A tryptophan on a surface loop is the landmark of this site: a broad, flat aromatic side chain that a binder can cover with small or greasy groups. It belongs to the target, a putative restriction endonuclease domain-containing protein from Cyanophyceae. The binder is a nanobody, and both chains are numbered sequentially from the first residue shown. All structures here are computed models, and each change is judged by predicted interface scores, not by measured affinity.

Target sequence: MAPPLLVVKVVSPGAENHRRDYFEKRNQYEWRGIAEYWMLDPVVGQMTVLGLTPQGYSEAIFVGEAVVESPSFPDWSLTAEAMLALG

Starting nanobody, the first parent: QVQLQESGGGLVQTGGSLRLSCKASGRTFIIFAVAWSRQAPGKQREFVASIFFIGGPIYYSGSVKGRFTVSRDNAKETVYLQMNDLKPEDSAVYYCAALLLLPYEDDYILEDYWGRGTQVTVSS

Predicted complex (target, then binder):
């Protein structure tokens, strides 16, 4: 089965949840070959976008009205604030 | 598993009105956003309007702003496009598309779905 193109997580507060979301799940999804992993942190007001490269996940951080262009969904223009409304 | 169905298209005179509906079914998703686009014969598909479901902005293309209004009915899982003051250049097949969140382990996957389209024809 092919891996999904884009996984979205709304992160939870706390040190254990931070380790799970930003380390354990990140590593699992990278190993599975998931093309994009988006972590939405509504408490901090930022989103972390991971894109898979031959060297592993490359990271970018977006806030506010910054547009996040997804190679997986090029027809959609998504802003960090629109995505963070999920949380 | 997920299906989008447009309805409400038809033939109308210049200056008239139509209301399009886009209904989502399939039941294992969260609707994040819906967009309307249109395509006239021999032309590229173009953006018309979009609505985000949570805290959500509504956007319109310049060609329809002030004449078209997007709204939603969450109870019916339906989005509407109210089209007023229609012009012959509005004639096209209108498509709805949805950006959905589907369960994936403890997280979600993001997927888009497209409807089959509904014809709108505006006569002179």
């Amino acid at each position: 089965m092919a891996p999904p193109l884009l996984v979205v997580k709304v992160v939870s507060p706390g040190a254990e949840n931070h380790r799970r979301d930003y380390f354990e799940k990140r590593n699992q999804y990278e190993w599975r070959g998931i093309a994009e992993y988006w972590m939405l942190d509504p408490v901090v007001g930022q989103m972390t976008v991971l894109g898979l490269t031959p060297q592993g996940y490359s990271e970018a951080i977006f806030v506010g009205e910054a547009v996040v262009e997804s190679p997986s969904f090029p027809d959609w223009s998504l802003t960090a604030e629109a995505m963070l409304a999920l949380g | 598993q997920v299906q989008l169905q447009e309805s409400g298209g038809g033939l109308v005179q210049t200056g008239g009105s139509l209301r399009l509906s886009c209904k989502a079914s399939g039941r294992t998703f969260i609707i994040f956003a819906v967009a309307w686009s249109r395509q006239a014969p021999g032309k590229q598909r173009e953006f018309v309007a979009s609505i985000f479901f949570i805290g959500g902005p509504i956007y319109y293309s310049g060609s329809v702003k002030g004449r078209f209004t997007v709204s939603r009915d969450n109870a019916k899982e339906t989005v509407y496009l109210q089209m007023n003051d229609l012009k012959p250049e509005d004639s096209a097949v209108y498509y709805c598309a949805a950006l959905l969140l589907l369960p994936y382990e403890d997280d979600y996957i993001l997927e888009d779905y497209w409807g089959r389209g509904t014809q709108v024809t505006v006569s002179s």

The tryptophan is W76 of the target. In the starting model, the binder's A33, A35, A97, L99 and D112 all touch it. Beside it lies a nonpolar patch of the target, L78, A82, M83, A85 and L86, met by the binder's F32, F52 and I54. A third region is basic: the target's K9, K25 and R32 face the binder's acidic E105, D106 and D107. Finally, the target's strand residues L6 and V8 form backbone-to-backbone hydrogen bonds with the binder's L110 and Y108.

Each trial below changes the parent, meaning the best design so far. A variant becomes the new parent only if it is predicted to be better.

## Trial 1: E105->P and L110->G

Both changes fall in CDR3. In the parent, E105 forms salt bridges with the target's K25 and R32. L110 shares a backbone hydrogen bond with L6 and rests its side chain against L6 and F73.

Together, the changes are expected to reduce affinity strongly, so the parent stays. The model gives no trustworthy placement for either new residue, so there are no new contacts to read. Proline removes a negative charge that faced two basic residues, and glycine removes a greasy side chain. Either loss could plausibly hurt, but the pair does not show which matters more.

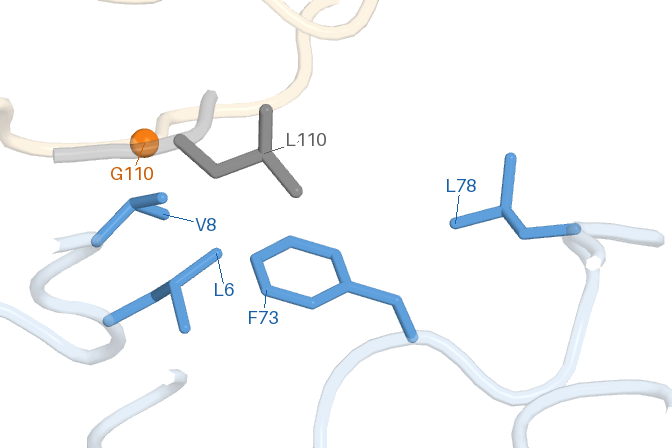
L110->G in close-up, with the old side chain gray, the new residue orange and the target's L6, V8, F73 and L78 blue. Each close-up shows one of several predicted models, with close polar atoms joined by dashes; some don't hold up in repeat predictions, and the text doesn't count them.

## Trial 2: A33->S

A33 sits in CDR1, where its small methyl group touches the target's W76. Serine is nearly the same size but carries a hydroxyl.

This change is expected to reduce affinity, and the parent is kept. S33 has no lasting contact with the target. Around it, F32 moves onto W76 and away from A82, A35 loses W76, and L99 loses L78, while P57 gains L78 and L110 gains the target's W38. A likely reason is that a polar hydroxyl suits the face of a tryptophan less well than a methyl group does.

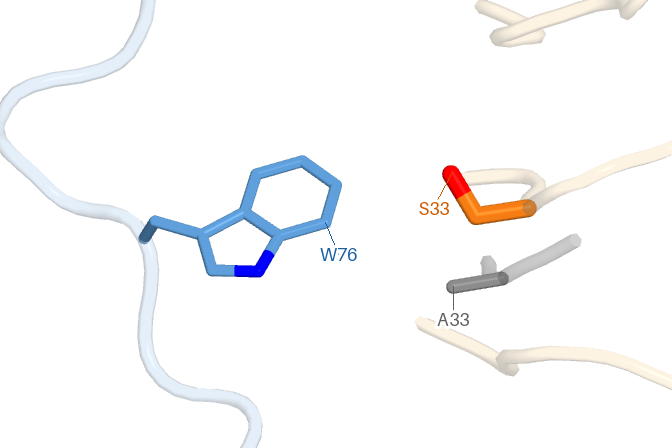
A33->S in close-up beside the target's W76.

## Trial 3: D112->E

D112, in CDR3, touches F73 and W76 of the target and hydrogen-bonds to W76. It also lies close to the target's D75, which has the same charge. Glutamate keeps the negative charge and is slightly longer.

The expected affinity is about the same, so the parent does not change. E112 keeps the hydrogen bond to W76 and the contact with F73, but no longer rests against W76. The similarity of the two acids probably explains the small effect.

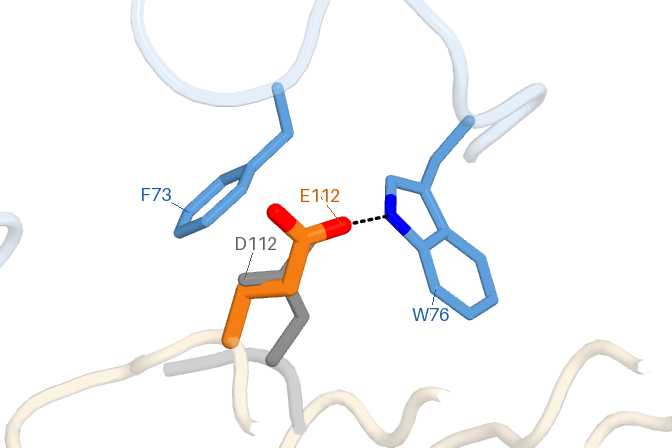
D112->E in close-up, with the target's F73 and W76.

## Trial 4: P57->F

P57 is in CDR2 and has no lasting contact with the target in the parent. Phenylalanine puts a large aromatic ring at this position.

The change is expected to enhance affinity, and the variant becomes the new parent. F57 now lies against E81 and A82 of the target. Its neighbor Y59 also engages, touching T79 and hydrogen-bonding to T79 and E81. In exchange, F32 loses A82 and L101 loses V8. The likely gain is extra nonpolar surface at a position that had been idle.

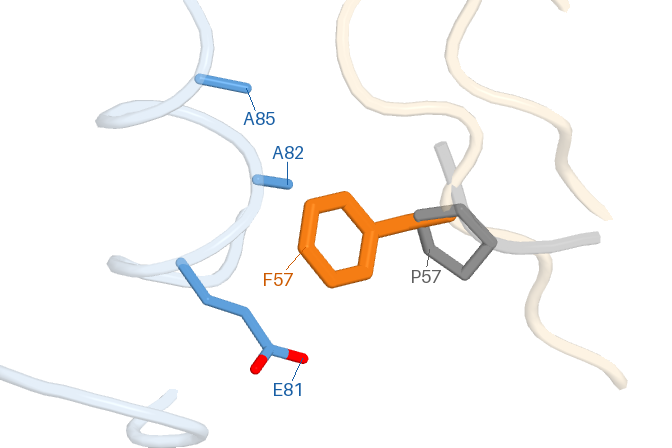
P57->F in close-up, with the target's E81, A82 and A85.

## Trial 5: F32->S and D112->N

In the new parent, F32 of CDR1 touches the target's M83 and L86. D112 still contacts F73 and W76 and hydrogen-bonds to W76. One change replaces a large aromatic residue with a small polar one; the other removes a charge while keeping a similar size.

The pair leaves expected affinity about the same, and the parent remains. S32 keeps only L86. N112 still touches F73 and W76, without the hydrogen bond. Elsewhere, F57 gains A85, L101 gains V8 and L110 gains M83, while I54 loses A85, L99 loses L78 and L110 loses V8. These exchanges may balance out, but the pair cannot show what either change does alone.

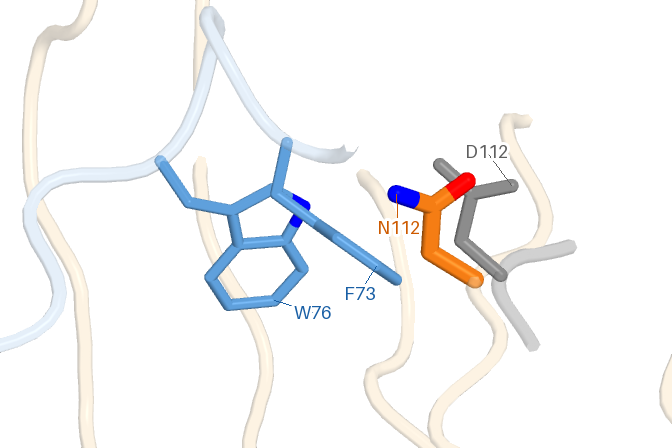
D112->N in close-up, with the target's F73 and W76.

## Trial 6: F57->Y and L110->T

F57, which arrived in trial 4, touches E81 and A82. L110 has its backbone hydrogen bond with L6 and touches L6, V8 and F73. Tyrosine adds a hydroxyl to the ring at 57, and threonine is smaller and more polar than leucine at 110.

A strong reduction in affinity is expected, and the parent stands. Y57 keeps both of its contacts. T110 still reaches L6 and F73 but loses V8 and the backbone hydrogen bond, and Y104 loses the target's Y29. The visible losses point toward position 110, where a smaller, more polar side chain suits greasy neighbors less well, but the two changes were never separated.

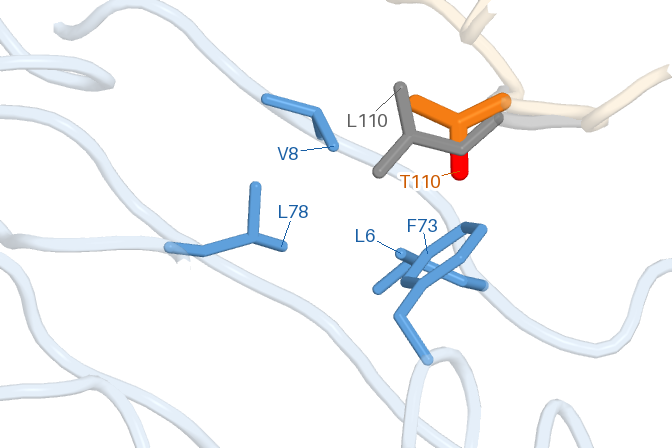
L110->T in close-up, with the target's L6, V8, F73 and L78.

## Trial 7: F32->Y

F32 is changed alone here. In the parent it lies against M83 and L86 of the target. Tyrosine keeps the aromatic ring and adds a hydroxyl.

The prediction is a reduced affinity, so F32 stays in the parent. The side chain of Y32 hydrogen-bonds to the backbone of A82 and M83 and still touches M83, but its contact with L86 is gone. Perhaps the new hydrogen bonds do not repay the cost of placing a polar group in a largely nonpolar patch.

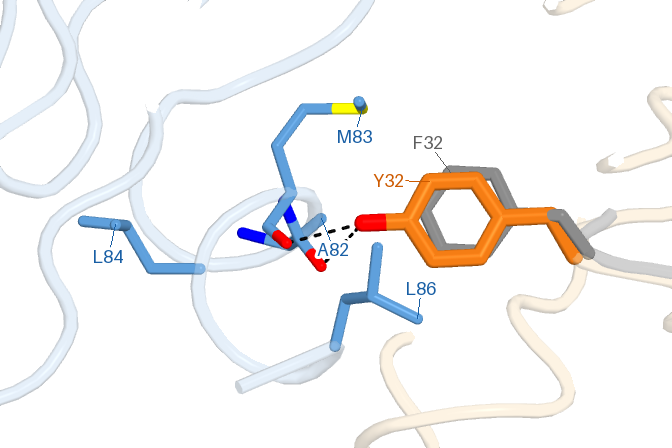
F32->Y in close-up, with the target's A82, M83, L84 and L86.

## Trial 8: A35->D

A35, in CDR1, is another small residue touching the target's W76. Aspartate is larger and negatively charged.

This change is expected to reduce affinity strongly, and the parent is unchanged. D35 makes no lasting contact with the target. F32 shifts from L86 to W76 and L78, F52 loses A82 and I54 loses A85, although L101 gains V8. A charge probably fits poorly where a small nonpolar group had met a tryptophan.

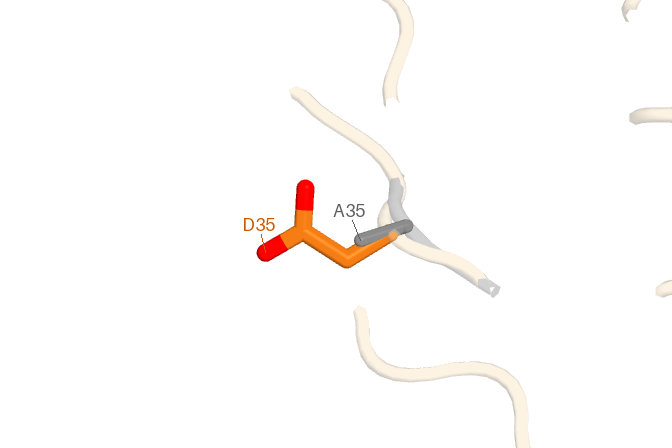
A35->D in close-up, the old binder laid onto the new pose, with no target residue close enough to be drawn.

## Trial 9: F29->S and I58->K

F29 is in CDR1 and I58 in CDR2. Neither has a lasting contact with the target in the parent. Both changes replace a nonpolar side chain with a polar one, and lysine adds a positive charge.

Together, they are expected to enhance affinity greatly, and the variant becomes the new parent. Yet S29 and K58 do not touch the target steadily either. The changes nearby are modest: L101 moves from L86 to V8, D107 gains Y29 and L110 loses V8. These contacts do not explain so large an effect, nor can it be divided between the two changes.

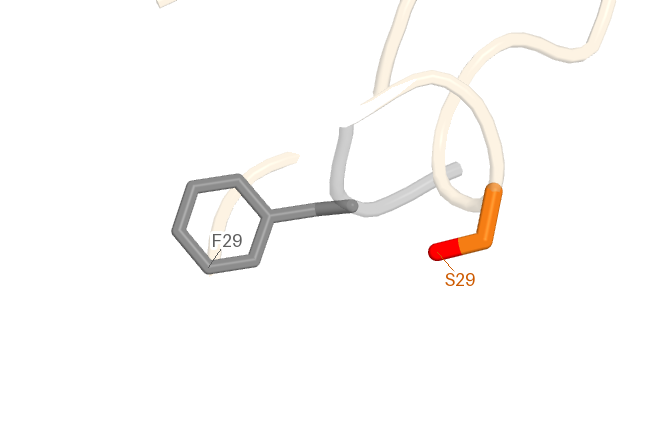
F29->S in close-up, the old binder laid onto the new pose, with no target residue close enough to be drawn.

## Trial 10: F32->Y

The change from trial 7 is repeated in the new parent, which carries F57, S29 and K58. F32 again touches M83 and L86.

Again the change is expected to reduce affinity, and the parent holds. This time Y32 keeps both M83 and L86, and its side chain hydrogen-bonds to the backbone of A82, M83 and L86. L101 returns to L86 and loses V8, and D107 loses Y29. The contact list alone would not predict a loss; the cost of a polar hydroxyl in a greasy patch remains a plausible reason.

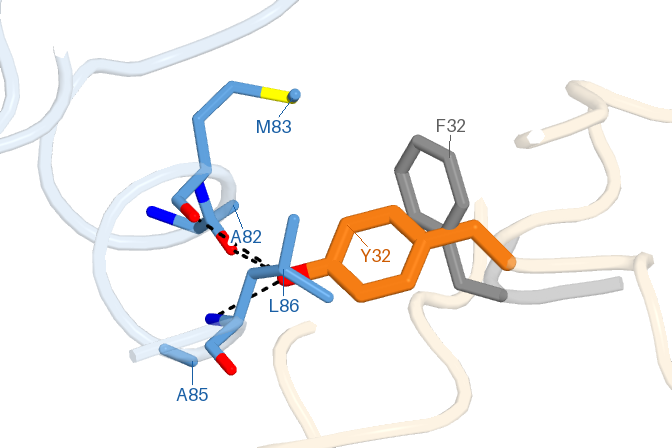
F32->Y in close-up, with the target's A82, M83, A85 and L86.

## Trial 11: Y108->W

Y108, in CDR3, meets the target through a backbone-to-backbone hydrogen bond with V8. Tryptophan is a larger aromatic residue.

Expected affinity is about the same, and the parent is retained. W108 keeps the hydrogen bond, while D107 loses Y29. Since the listed contact here belongs to the backbone, swapping one aromatic side chain for another probably matters little.

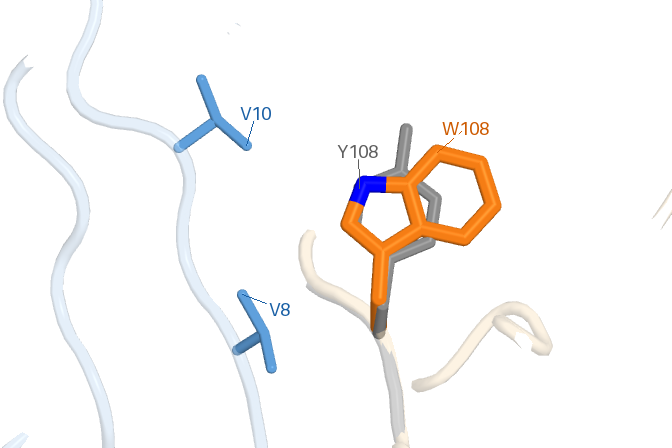
Y108->W in close-up, with the target's V8 and V10.

## Trial 12: L99->V

L99, in CDR3, touches W76 and L78 of the target. Valine is also nonpolar, but smaller.

The change is expected to reduce affinity, leaving the parent in place. V99 still touches W76 but no longer L78. L110 gains V8, and D107 loses Y29. The shorter side chain probably covers less of the target's nonpolar surface.

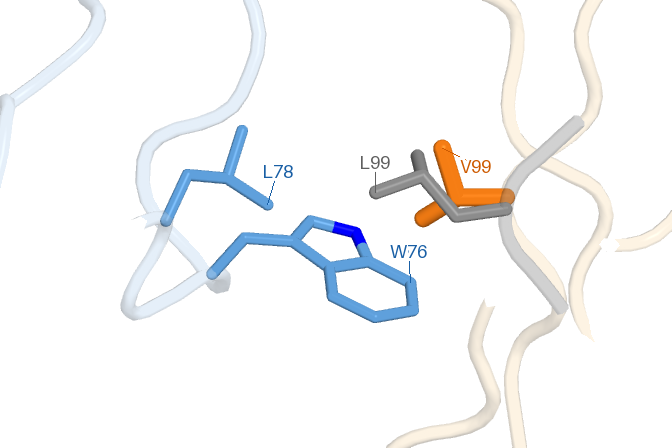
L99->V in close-up, with the target's W76 and L78.

## Trial 13: I109->F

I109, in CDR3, touches the target's P4. Phenylalanine is larger and aromatic, but still nonpolar.

No real difference in affinity is expected, so the parent continues. F109 keeps P4. L99 gains F73 and L110 gains V8, while L101 loses V8 and D107 loses Y29. Either nonpolar side chain seems able to serve at this position.

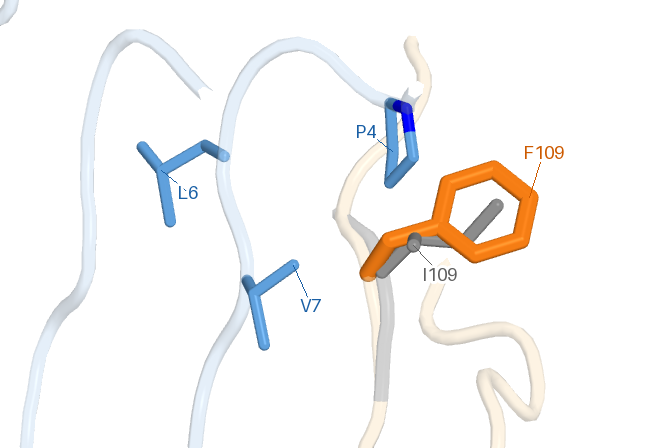
I109->F in close-up, with the target's P4, L6 and V7.

## Trial 14: L99->Y and I109->P

The same two CDR3 positions now change together. L99 touches W76 and L78, and I109 touches P4. Tyrosine is larger and more polar than leucine; proline is smaller than isoleucine.

The pair is expected to reduce affinity strongly, and the parent is kept. Neither new residue is placed reliably, so no new contacts can be described. The bulkier, more polar Y99 may fit poorly beside L78, but P109 could be just as responsible.

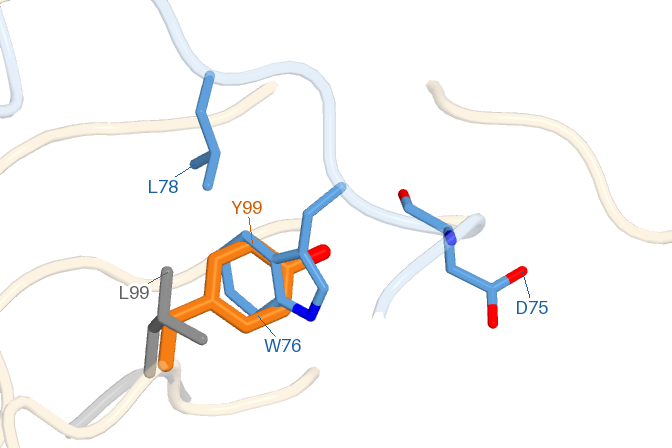
L99->Y in close-up, the variant laid onto the earlier design's pose, with the target's D75, W76 and L78.

## Trial 15: F52->R

F52, in CDR2, lies against L78 and A82 of the target. Arginine replaces the aromatic ring with a long, positively charged side chain.

Affinity is expected to fall strongly, and F52 remains in the parent. The side chain of R52 touches A82 and hydrogen-bonds to its backbone, but L78 is lost. Y59 loses its contact with T79 and its hydrogen bond to E81. L99 gains F73, and L101 trades V8 for L86. A charged group probably makes a poor substitute for a nonpolar ring here.

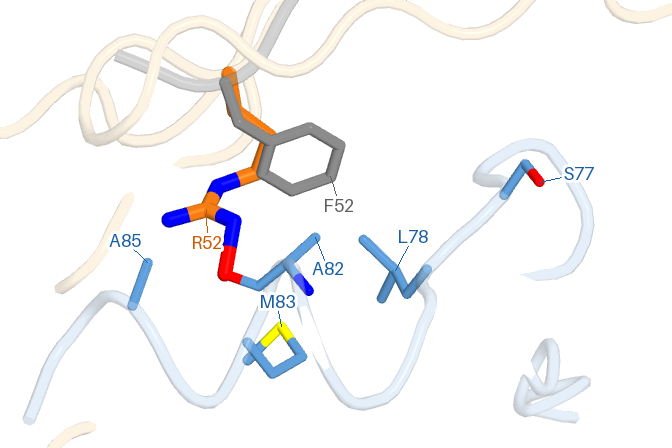
F52->R in close-up, with the target's S77, L78, A82, M83 and A85.

## Trial 16: L101->I

L101, in CDR3, touches the target's V8. Isoleucine has the same atoms in a different branching pattern.

Expected affinity stays about the same, as does the parent. I101 touches L86 instead of V8. L99 gains F73 but loses L78, and L110 gains V8. With size and polarity so alike, a small effect is unsurprising.

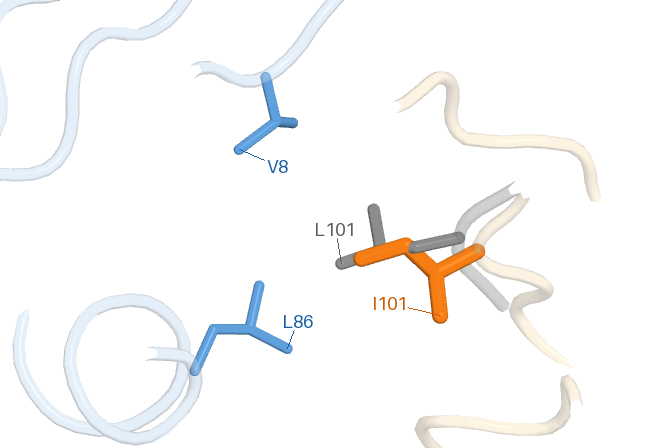
L101->I in close-up, with the target's V8 and L86.

## Trial 17: D112->Y

D112 touches F73 and W76 and hydrogen-bonds to W76. Tyrosine is much larger, aromatic and uncharged.

The change is expected to reduce affinity strongly, and the parent stays as it was. Y112 still touches F73 and W76, without the hydrogen bond. L110 gains W38, and the binder's W114 moves from D75 to W76; L99 loses L78, and D107 loses Y29. Asparagine also lacked the hydrogen bond in trial 5 without a net loss, so tyrosine's bulk is the likelier problem.

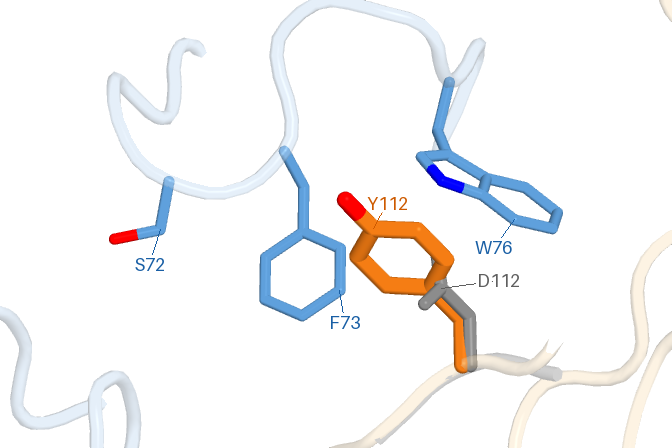
D112->Y in close-up, with the target's S72, F73 and W76.

The best design overall is the variant from trial 9, which carries P57->F, F29->S and I58->K. Compared with the starting nanobody, it is expected to enhance affinity greatly.

Final nanobody: QVQLQESGGGLVQTGGSLRLSCKASGRTSIIFAVAWSRQAPGKQREFVASIFFIGGFKYYSGSVKGRFTVSRDNAKETVYLQMNDLKPEDSAVYYCAALLLLPYEDDYILEDYWGRGTQVTVSS

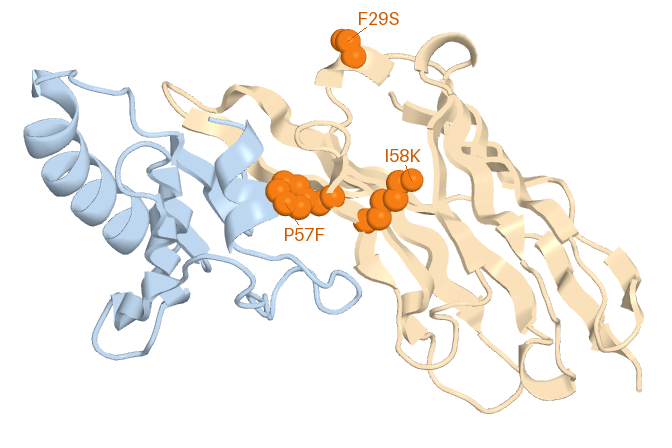
The whole final complex, with the target pale blue, the binder pale orange, and the side chains that differ from the start shown as orange spheres.

## What this target wants from a binder

Around W76, the predictions favor small, nonpolar residues at 33 and 35: serine at 33 and aspartate at 35 both look worse. Leucine suits 99, where valine appears too small. At 112, aspartate and glutamate look equivalent, and tyrosine is best avoided.

Against the nonpolar patch, keep phenylalanine at 52 and 32. Arginine at 52 and tyrosine at 32 are both disfavored, even though each adds hydrogen bonds. Serine at 32 was tried only alongside another change, so its own effect is unknown. Phenylalanine at 57 adds useful contact with E81 and A82.

Along the strand, leucine at 110 is the safest choice, though its replacements were tested only in pairs. Positions 101, 108 and 109 tolerate similar nonpolar or aromatic residues. Acidic residues at 105 and 107 match the target's basic K9, K25 and R32; only 105 was changed, and only in a pair, so this advice rests mainly on charge.

Finally, S29 and K58 show that residues without direct contacts can accompany a large predicted gain. Their benefit is worth keeping, but its cause remains open.